User: Which surface of acylphosphatase does this minibinder cover?

Target sequence: MATHQIILKSVEFEVFGRVQGVFFRKNTIEKAKALGLVGWVRNHCVRKSVQGCAQGQIEPLEELKEWLTKVGSPNSRISSCDFNNEKEISVLEFKDFTRYKTCST

Starting binder: RYLEILEELVRRLNKIIARVLKKHGIYIENPKVDFGKINKDKIKKFNKKEFDSYLQIVFVKNIEKLAKKNKLPEEIEDDIAANFEDAYEEVMDR

Here is the predicted structure of the unmutated complex.
């Protein structure tokens, strides 16, 4: 009985542009939670980008990808967005969508 | 309640500015953000989502104004903004 399988996917993302210090992470978490997605987001340790991982059902995940590419936070300006390691998964690897620590010095 | 939150965020931002400038060896006399005329009556009419969105915009703009006024390198402006973003979330999550 394969006709009604729920397909879960995982995708890693990196968003470039004016995306740090403009509450991009906060708005990403709010959007992802509203879509029922799990994962994490953080500022990149070296690059001026925001990176993360999102997991969930296909349609919510595609909606997040479009938001990351075209909308973002109010003060952000998105130059580009990379999506990597997109794959089907059998089980969600996270329990919530959270902010990860940025590298400290 | 909103005005108290605003006041706490301003205090935290001013401390962050001082700390970041000291970390980078930069001296500015009285390094405080000037918010100008904040419409307190407008703020009292906001719901929580409107308040949150307004503050995100206002604080980013005022950090930019401070950096431009004092000709701060982008790295330093970014350090201030990133540290404030963290402090903002600590306050707003209460």

Expert: Its third and fourth helices cover the target's loop from Arg18 to Phe23, the following helix with Arg25 and Lys26, and nearby Arg99. The patch combines an aromatic ring with positive charges. All structures and outcomes here are computed, not measured.

User: Take proline in place of the binder's Ile28, away from the interface, and tyrosine in place of Glu89, which lies against the target's Lys26 and pairs with its Arg99. How does engagement change?

Expert: It is predicted to strengthen, so both changes are kept. Tyr89 rests on the target's Arg25, Lys26 and Arg99 and hydrogen-bonds to the Lys26 backbone, while the binder's Asp93 now pairs with Arg99. The ring probably suits those long side chains, though Pro28 may contribute without making contact.

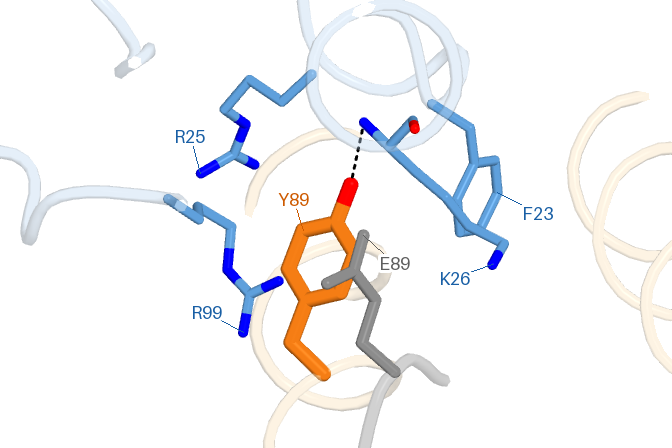
Tyrosine in place of Glu89 near the target's Arg25, Lys26 and Arg99, with the old side chain gray, the new orange and the target blue. Dashes in these pictures mark polar contacts in a single prediction; a bond that most other predictions lack is treated as absent in the text.

User: What is the impact of valine in place of the binder's Ala82, which only grazes the target's Gly21?

Expert: Positive, the predictions say, and it is carried forward. Val82 reaches the target's Gln20, so its extra methyl groups probably fill space beside the loop.

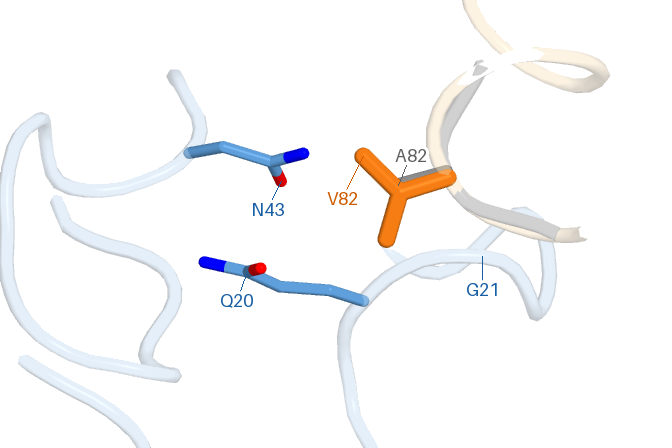
Valine in place of Ala82, with the target's Gln20, Gly21 and Asn43.

User: Consider histidine in place of Tyr2, aspartate in place of Glu64, arginine in place of Lys65 and asparagine in place of Asp86. Of these, only Glu64 and Asp86 touch the target, pairing with its Arg18 and Arg25 respectively. Tighter or looser?

Expert: Neither; predicted affinity matches the best design so far, which stays. Asp64 keeps the salt bridge and Asn86 hydrogen-bonds to Arg25, suggesting that a neutral polar group can serve there.

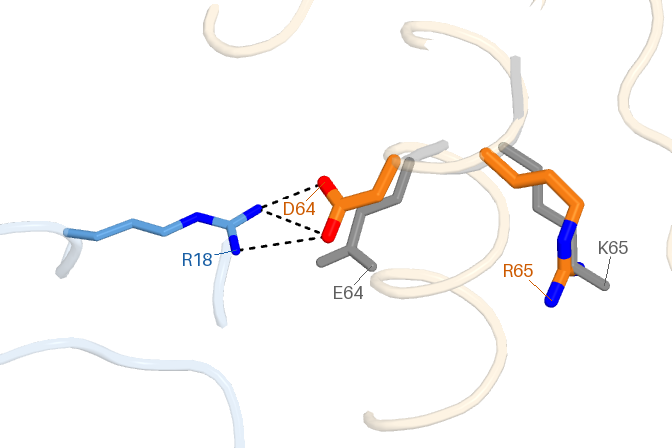
Aspartate in place of Glu64 and arginine in place of Lys65, with the target's Arg18.

User: With valine in place of Ile57, which now has no lasting target contact, how does the binder compare?

Expert: It is expected to bind comparably, so the change is set aside. Val57 only brushes the target's Asn75, apparently too lightly to matter.

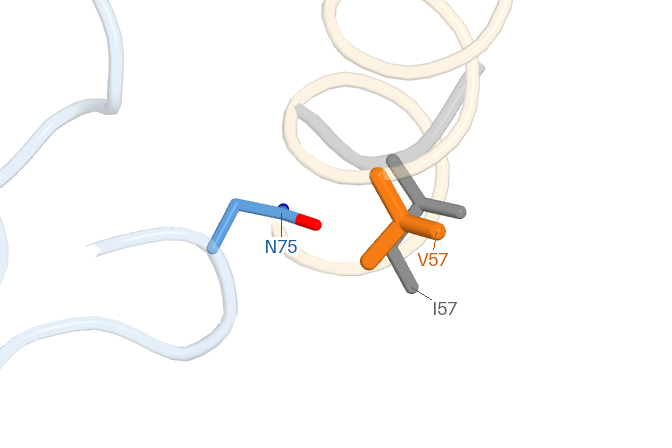
Valine in place of Ile57, with the target's Asn75.

User: The binder's Glu77 pairs with the target's Arg18, and Asp86 with its Arg25. Do aspartate in place of Glu77 and phenylalanine in place of Asp86 make it stickier?

Expert: No, far less sticky in the model, and both are dropped. The shorter Asp77 hardly reaches Arg18, and Phe86 finds no partner. Losing both salt bridges is the likely cost.

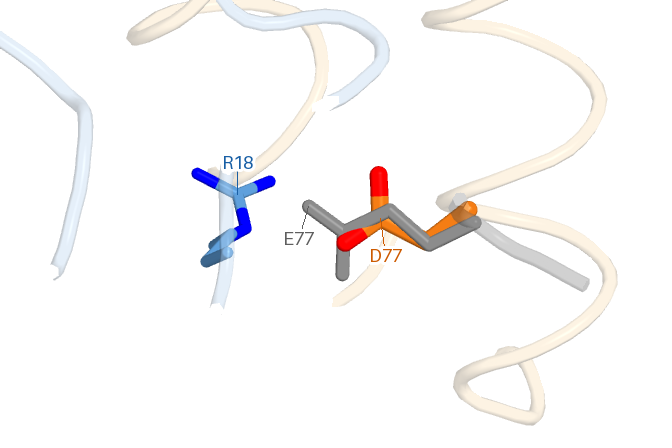
Aspartate in place of Glu77, with the target's Arg18.

User: Try tyrosine in place of Val82, which rests on the target's Gln20, and leucine in place of Glu85, which pairs with its Arg25 and hydrogen-bonds to its backbone from Gly21 to Phe23. What happens to engagement?

Expert: Predicted engagement weakens sharply, with no reliable placement of the binder, so neither stays. Backbone amides in a loop can cradle a carboxylate, which leucine lacks, and tyrosine may also be too bulky.

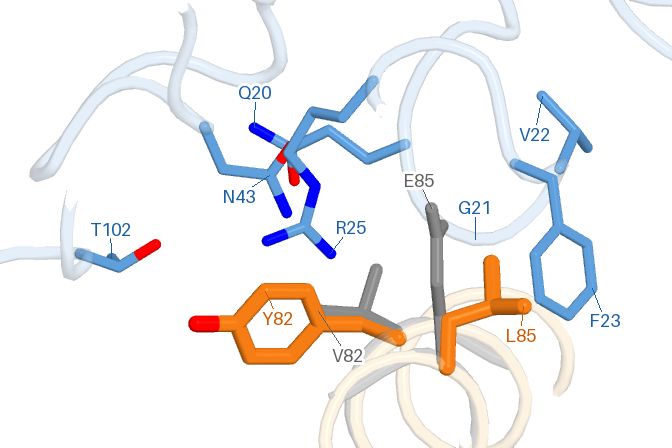
Leucine in place of Glu85 and tyrosine in place of Val82, laid onto the earlier pose beside the target's Gln20 to Phe23 and Arg25.

User: How would you describe the impact of threonine in place of Ser53, which makes no contact, and phenylalanine in place of Tyr88, which lies against the target's Phe23 and Lys26?

Expert: Negligible, by prediction, and neither is kept. Phe88 covers the same residues, so the ring seems to matter more than the hydroxyl.

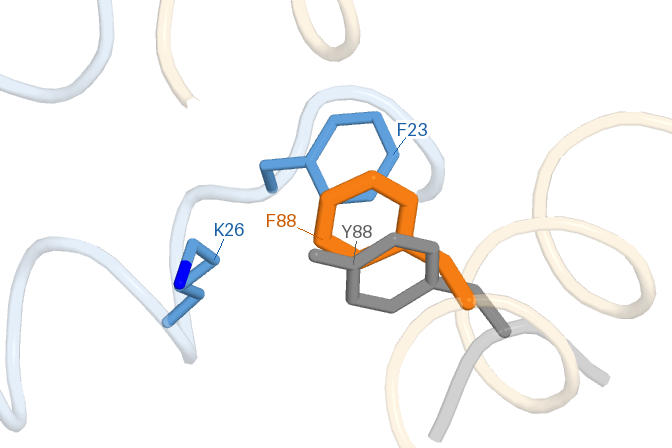
Phenylalanine in place of Tyr88, with the target's Phe23 and Lys26.

User: Take glutamate in place of Gln56, methionine in place of Glu64, lysine in place of Glu85 and glutamate in place of Asp93. Gln56 touches the target's Phe23 and Lys26 and hydrogen-bonds to its Asn27; the acids pair with its Arg18, Arg25 and Arg99. Is that tighter or looser?

Expert: Much looser, as modelled, and it is discarded. No dependable complex emerges. Lys85 would bring positive charge to the backbone amides and Arg25, a plausible cause, though not an isolated one.

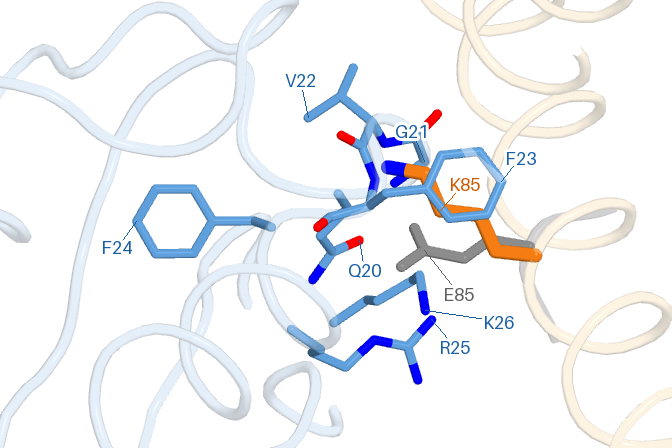
Lysine in place of Glu85, laid onto the earlier pose beside the target's Gln20 to Lys26.

User: Now glutamine in place of Glu64, methionine in place of Ala81, glutamate in place of Asp86 and phenylalanine in place of Tyr89. These positions meet the target's Arg18, Gly21, Arg25, and Lys26 with Arg99, respectively. How does binding compare?

Expert: It is predicted to be comparable, so nothing is adopted. Met81, Glu86 and Phe89 keep those partners, though the hydrogen bond to Lys26 goes. Gln64 nearly loses Arg18, but the binder's Glu74 and Asp78 pair with it, perhaps compensating.

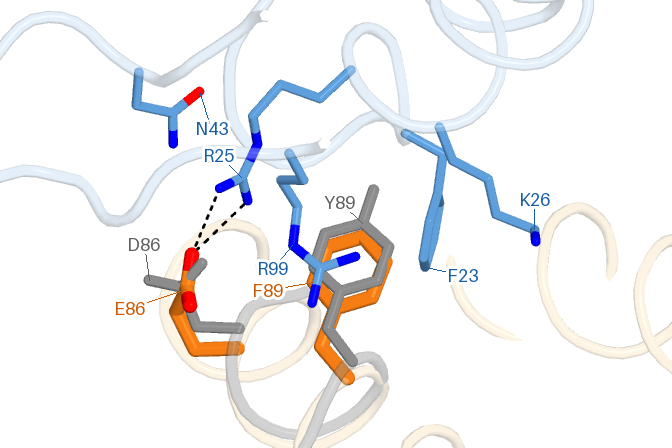
Phenylalanine in place of Tyr89 and glutamate in place of Asp86, with the target's Arg25, Lys26 and Arg99.

User: Combine valine in place of the noncontacting Ile57, aspartate in place of Glu64, and glutamate in place of both Asp86 and Asp93. Those acids pair with the target's Arg18, Arg25 and Arg99. Is the binder stickier?

Expert: Yes, it is predicted to be stickier, and this becomes the best design so far. The same salt bridges remain, and Val57 skims the target's Asn75. The altered lengths may fit better together, but the contacts do not explain the gain.

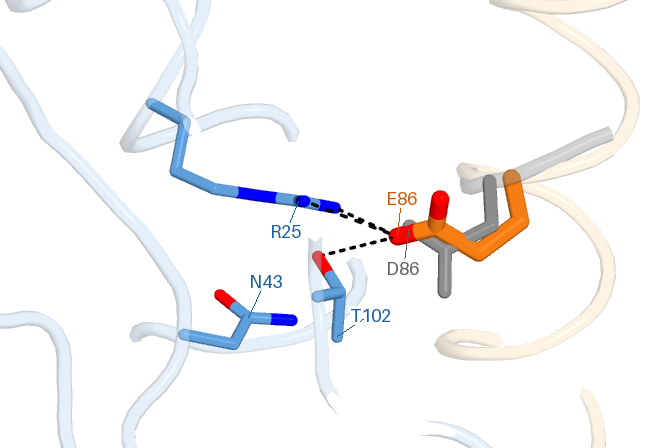
Glutamate in place of Asp86, with the target's Arg25, Asn43 and Thr102.

User: How does engagement respond to isoleucine in place of both Val82 and Glu86, phenylalanine in place of Tyr88 and lysine in place of Glu93? They currently meet the target's Gln20, Arg25, Phe23 with Lys26, and Arg99, respectively.

Expert: It weakens greatly in the prediction, so these are dropped. Phe88 holds its contacts, but Ile82 touches only lightly, and Ile86 and Lys93 lose their arginines, probably the main cost.

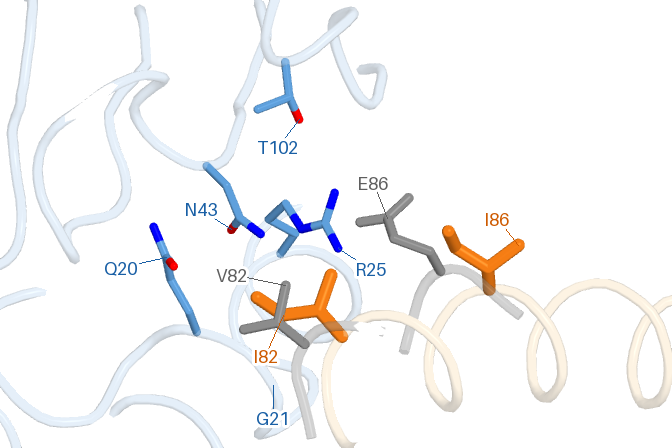
Isoleucine in place of Val82 and Glu86, with the target's Gln20, Gly21 and Arg25.

User: What impact has histidine in place of the binder's Tyr2 alone, a first-helix residue with no target contact?

Expert: Most likely negligible, by prediction, so Tyr2 stays. His2 makes no contact either.

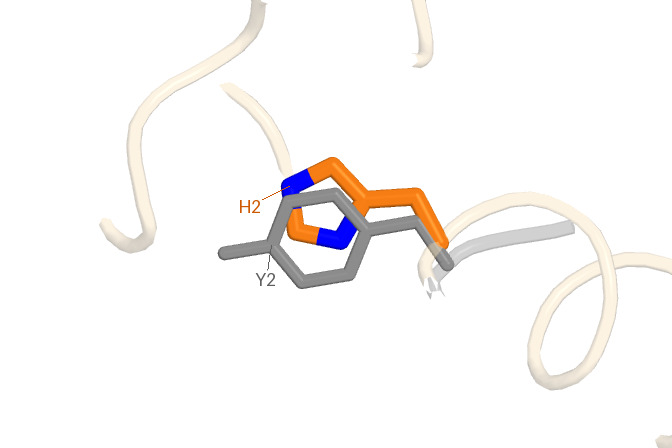
Histidine in place of Tyr2, with no target residue close enough to draw.

User: Consider methionine in place of Gln56, tyrosine in place of Glu85, glutamine in place of Glu86 and tryptophan in place of Tyr88. Gln56 and Tyr88 touch the target's Phe23 and Lys26, and both acids pair with its Arg25. Tighter or looser?

Expert: Far looser, the model suggests, and none is retained. The binder has no convincing position. Removing the Glu85 carboxylate may be enough, though the larger rings could also crowd the site.

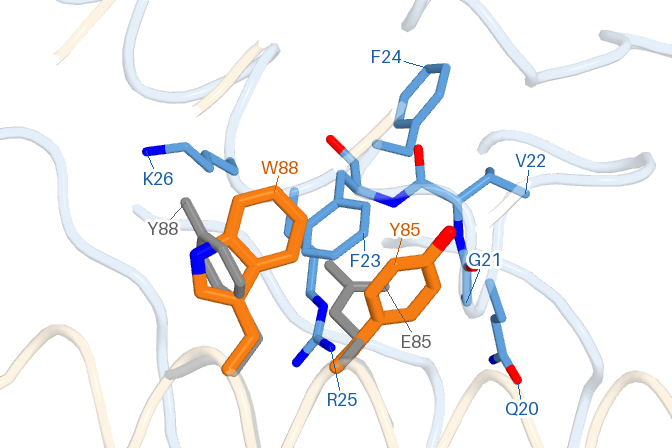
Tyrosine in place of Glu85 and tryptophan in place of Tyr88, laid onto the earlier pose beside the target's Gln20 to Lys26.

User: The binder's Asp52 pairs with the target's Lys26, and Gln56 hydrogen-bonds to its Asn27. How do asparagine in place of Asp52 and phenylalanine in place of Gln56 compare?

Expert: That design is expected to bind much worse and is set aside. Phe56 still touches the target's Phe23 and Lys26 and gains a backbone hydrogen bond with Asn75, but the Asn27 bond and the Lys26 salt bridge vanish. Either loss could be responsible.

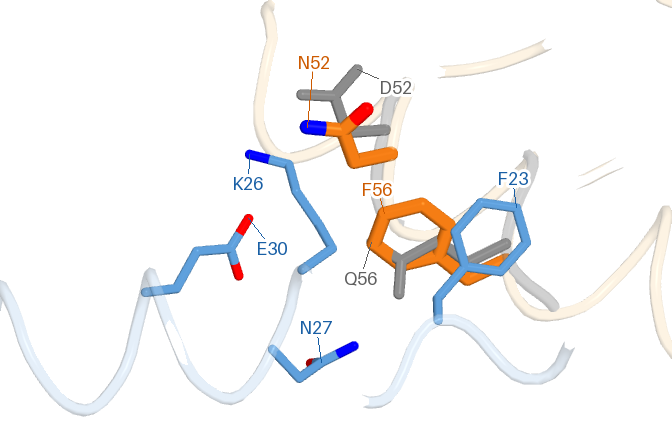
Phenylalanine in place of Gln56 and asparagine in place of Asp52, with the target's Phe23, Lys26, Asn27 and Glu30.

User: Is it stickier with tyrosine in place of Asp52, histidine in place of Gln56, serine in place of Glu85 and lysine in place of Glu86? These hold the target's Lys26, Asn27, loop backbone and Arg25.

Expert: No, predicted stickiness falls steeply, and all are dropped. No trustworthy arrangement appears, probably because acids give way to neutral or positive groups against a positive surface.

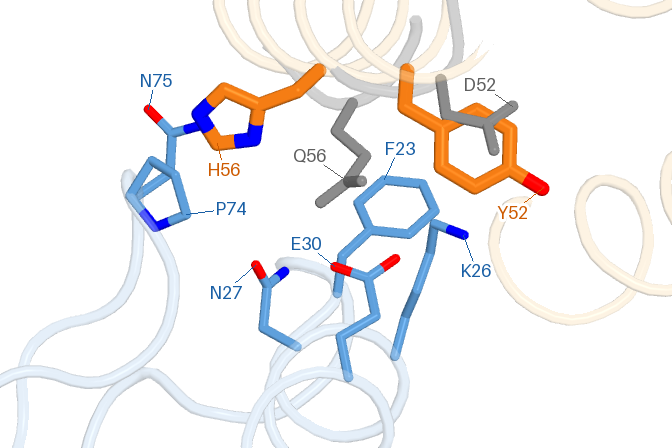
Histidine in place of Gln56 and tyrosine in place of Asp52, laid onto the earlier pose near the target's Phe23, Lys26 and Asn27.

User: Take leucine in place of Glu75, isoleucine in place of Glu77, phenylalanine in place of Tyr88 and aspartate in place of Tyr89. Glu75 grazes the target's Lys48, Glu77 pairs with its Arg18, and both tyrosines touch its Lys26. How does engagement change?

Expert: It is predicted to weaken, so the best design so far stands. Asp89 pairs with Lys26 and Arg99, but Ile77 loses Arg18, Phe88 leaves Lys26, and the binder's Glu93 loses Arg99. The new salt bridges apparently cannot repay those losses and the missing ring.

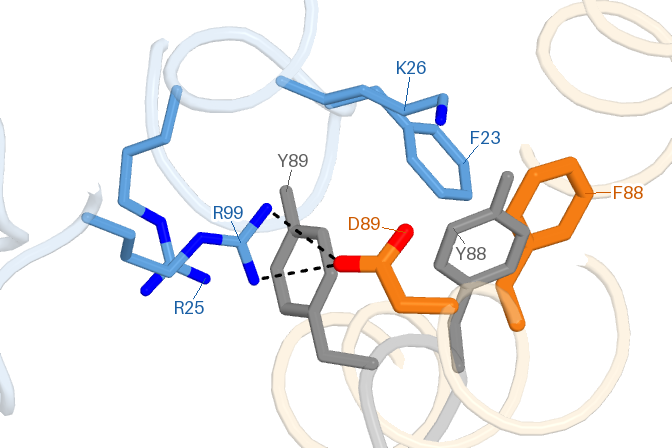
Aspartate in place of Tyr89 and phenylalanine in place of Tyr88, with the target's Phe23, Lys26 and Arg99.

User: What is the impact of alanine in place of Phe84, which lies against the target's Phe23, and valine in place of Glu86, the partner of its Arg25?

Expert: Strongly negative, as computed, and neither is kept. Both positions lose contact. The binder's Phe59 now meets Phe23, but apparently cannot offset the lost ring and salt bridge.

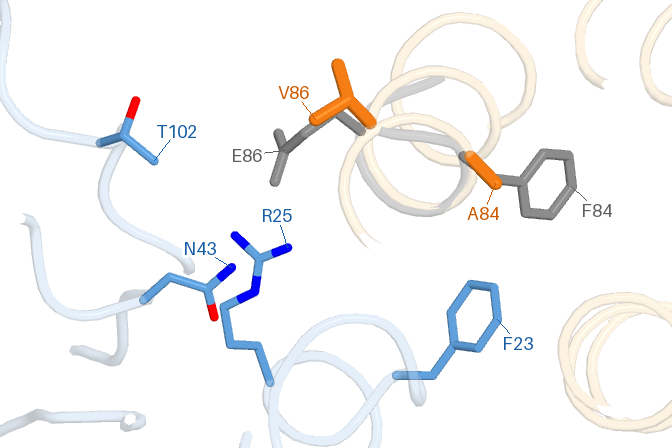
Valine in place of Glu86 and alanine in place of Phe84, with the target's Phe23 and Arg25.

User: Try lysine in place of the noncontacting Arg12, glutamate in place of Asp64, phenylalanine in place of Tyr88 and aspartate in place of Glu93. The acids pair with the target's Arg18 and Arg99, and Tyr88 touches its Phe23 and Lys26. Tighter or looser?

Expert: Neither, by prediction, so these are not adopted. Those contacts all survive, suggesting that either acid can serve at 64 and 93.

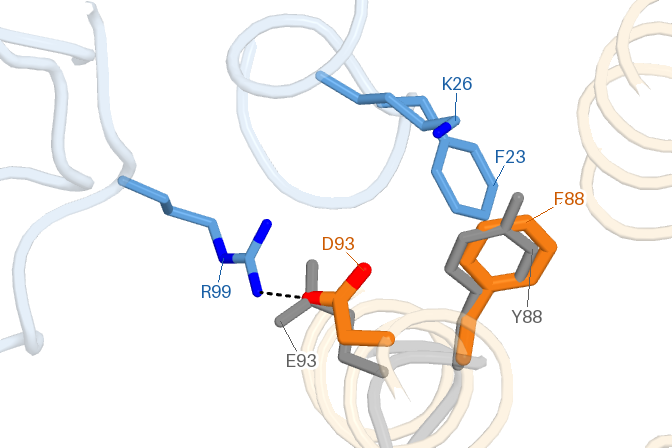
Phenylalanine in place of Tyr88 and aspartate in place of Glu93, with the target's Phe23, Lys26 and Arg99.

User: How does binding compare with isoleucine in place of Ala81, against the target's Gly21, and histidine in place of Tyr89, against its Lys26 and Arg99?

Expert: It is predicted to be far worse, without a credible bound position, and both are dropped. Methionine is tolerated at 81, so isoleucine's branching may matter more than its size. Histidine may also cover the target less well than tyrosine or phenylalanine.

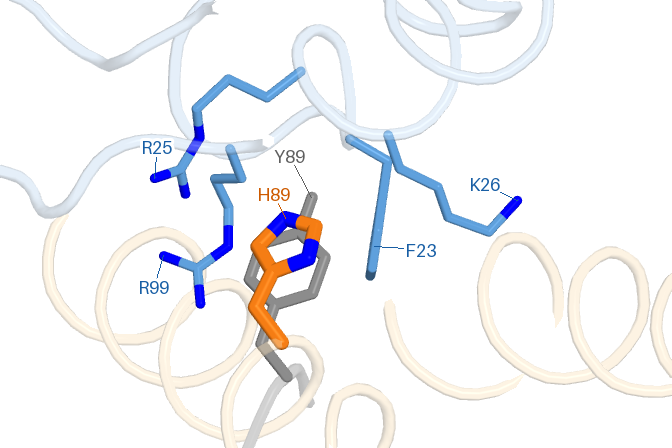
Histidine in place of Tyr89, laid onto the earlier pose near the target's Arg25, Lys26 and Arg99.

User: Which design is best overall?

Expert: The one carrying Pro28, Val57, Asp64, Val82, Glu86, Tyr89 and Glu93. It is predicted to bind far better than the start, with a confidently modelled interface.

Its sequence: RYLEILEELVRRLNKIIARVLKKHGIYPENPKVDFGKINKDKIKKFNKKEFDSYLQVVFVKNIDKLAKKNKLPEEIEDDIAVNFEEAYYEVMER

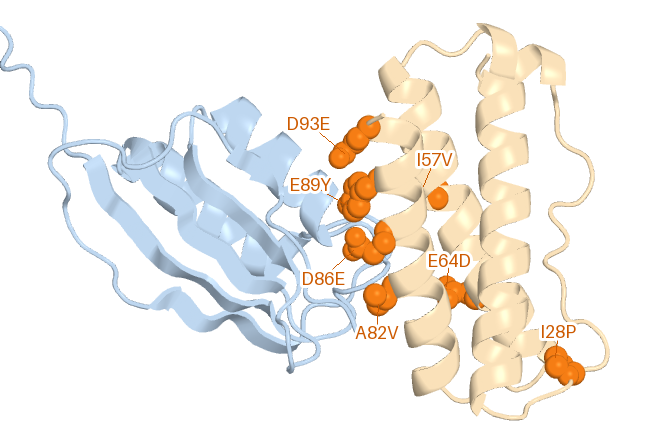
The whole final complex, target pale blue and binder pale orange, with side chains that differ from the start as orange spheres.

User: What does this target want from a binder?

Expert: The predictions favor the binder's Glu85 at the center, holding the target's loop backbone and Arg25. Every design replacing it fares far worse, though always alongside other changes. Around the target's Phe23, they favor Val60, Phe84, an aromatic ring at 88, and Gln56, which also reaches Asn27. Valine suits position 82 beside the target's Gln20, and tyrosine or phenylalanine suits 89 over its Lys26 and Arg99.

Acids at binder positions 52, 64, 77, 86 and 93 meet the surrounding positive charges, although glutamine at 64 and asparagine at 86 appear tolerable. The predictions argue against hydrophobic residues at 86, lysines facing the target's arginines, and bulky branched or aromatic side chains at 81 and 82.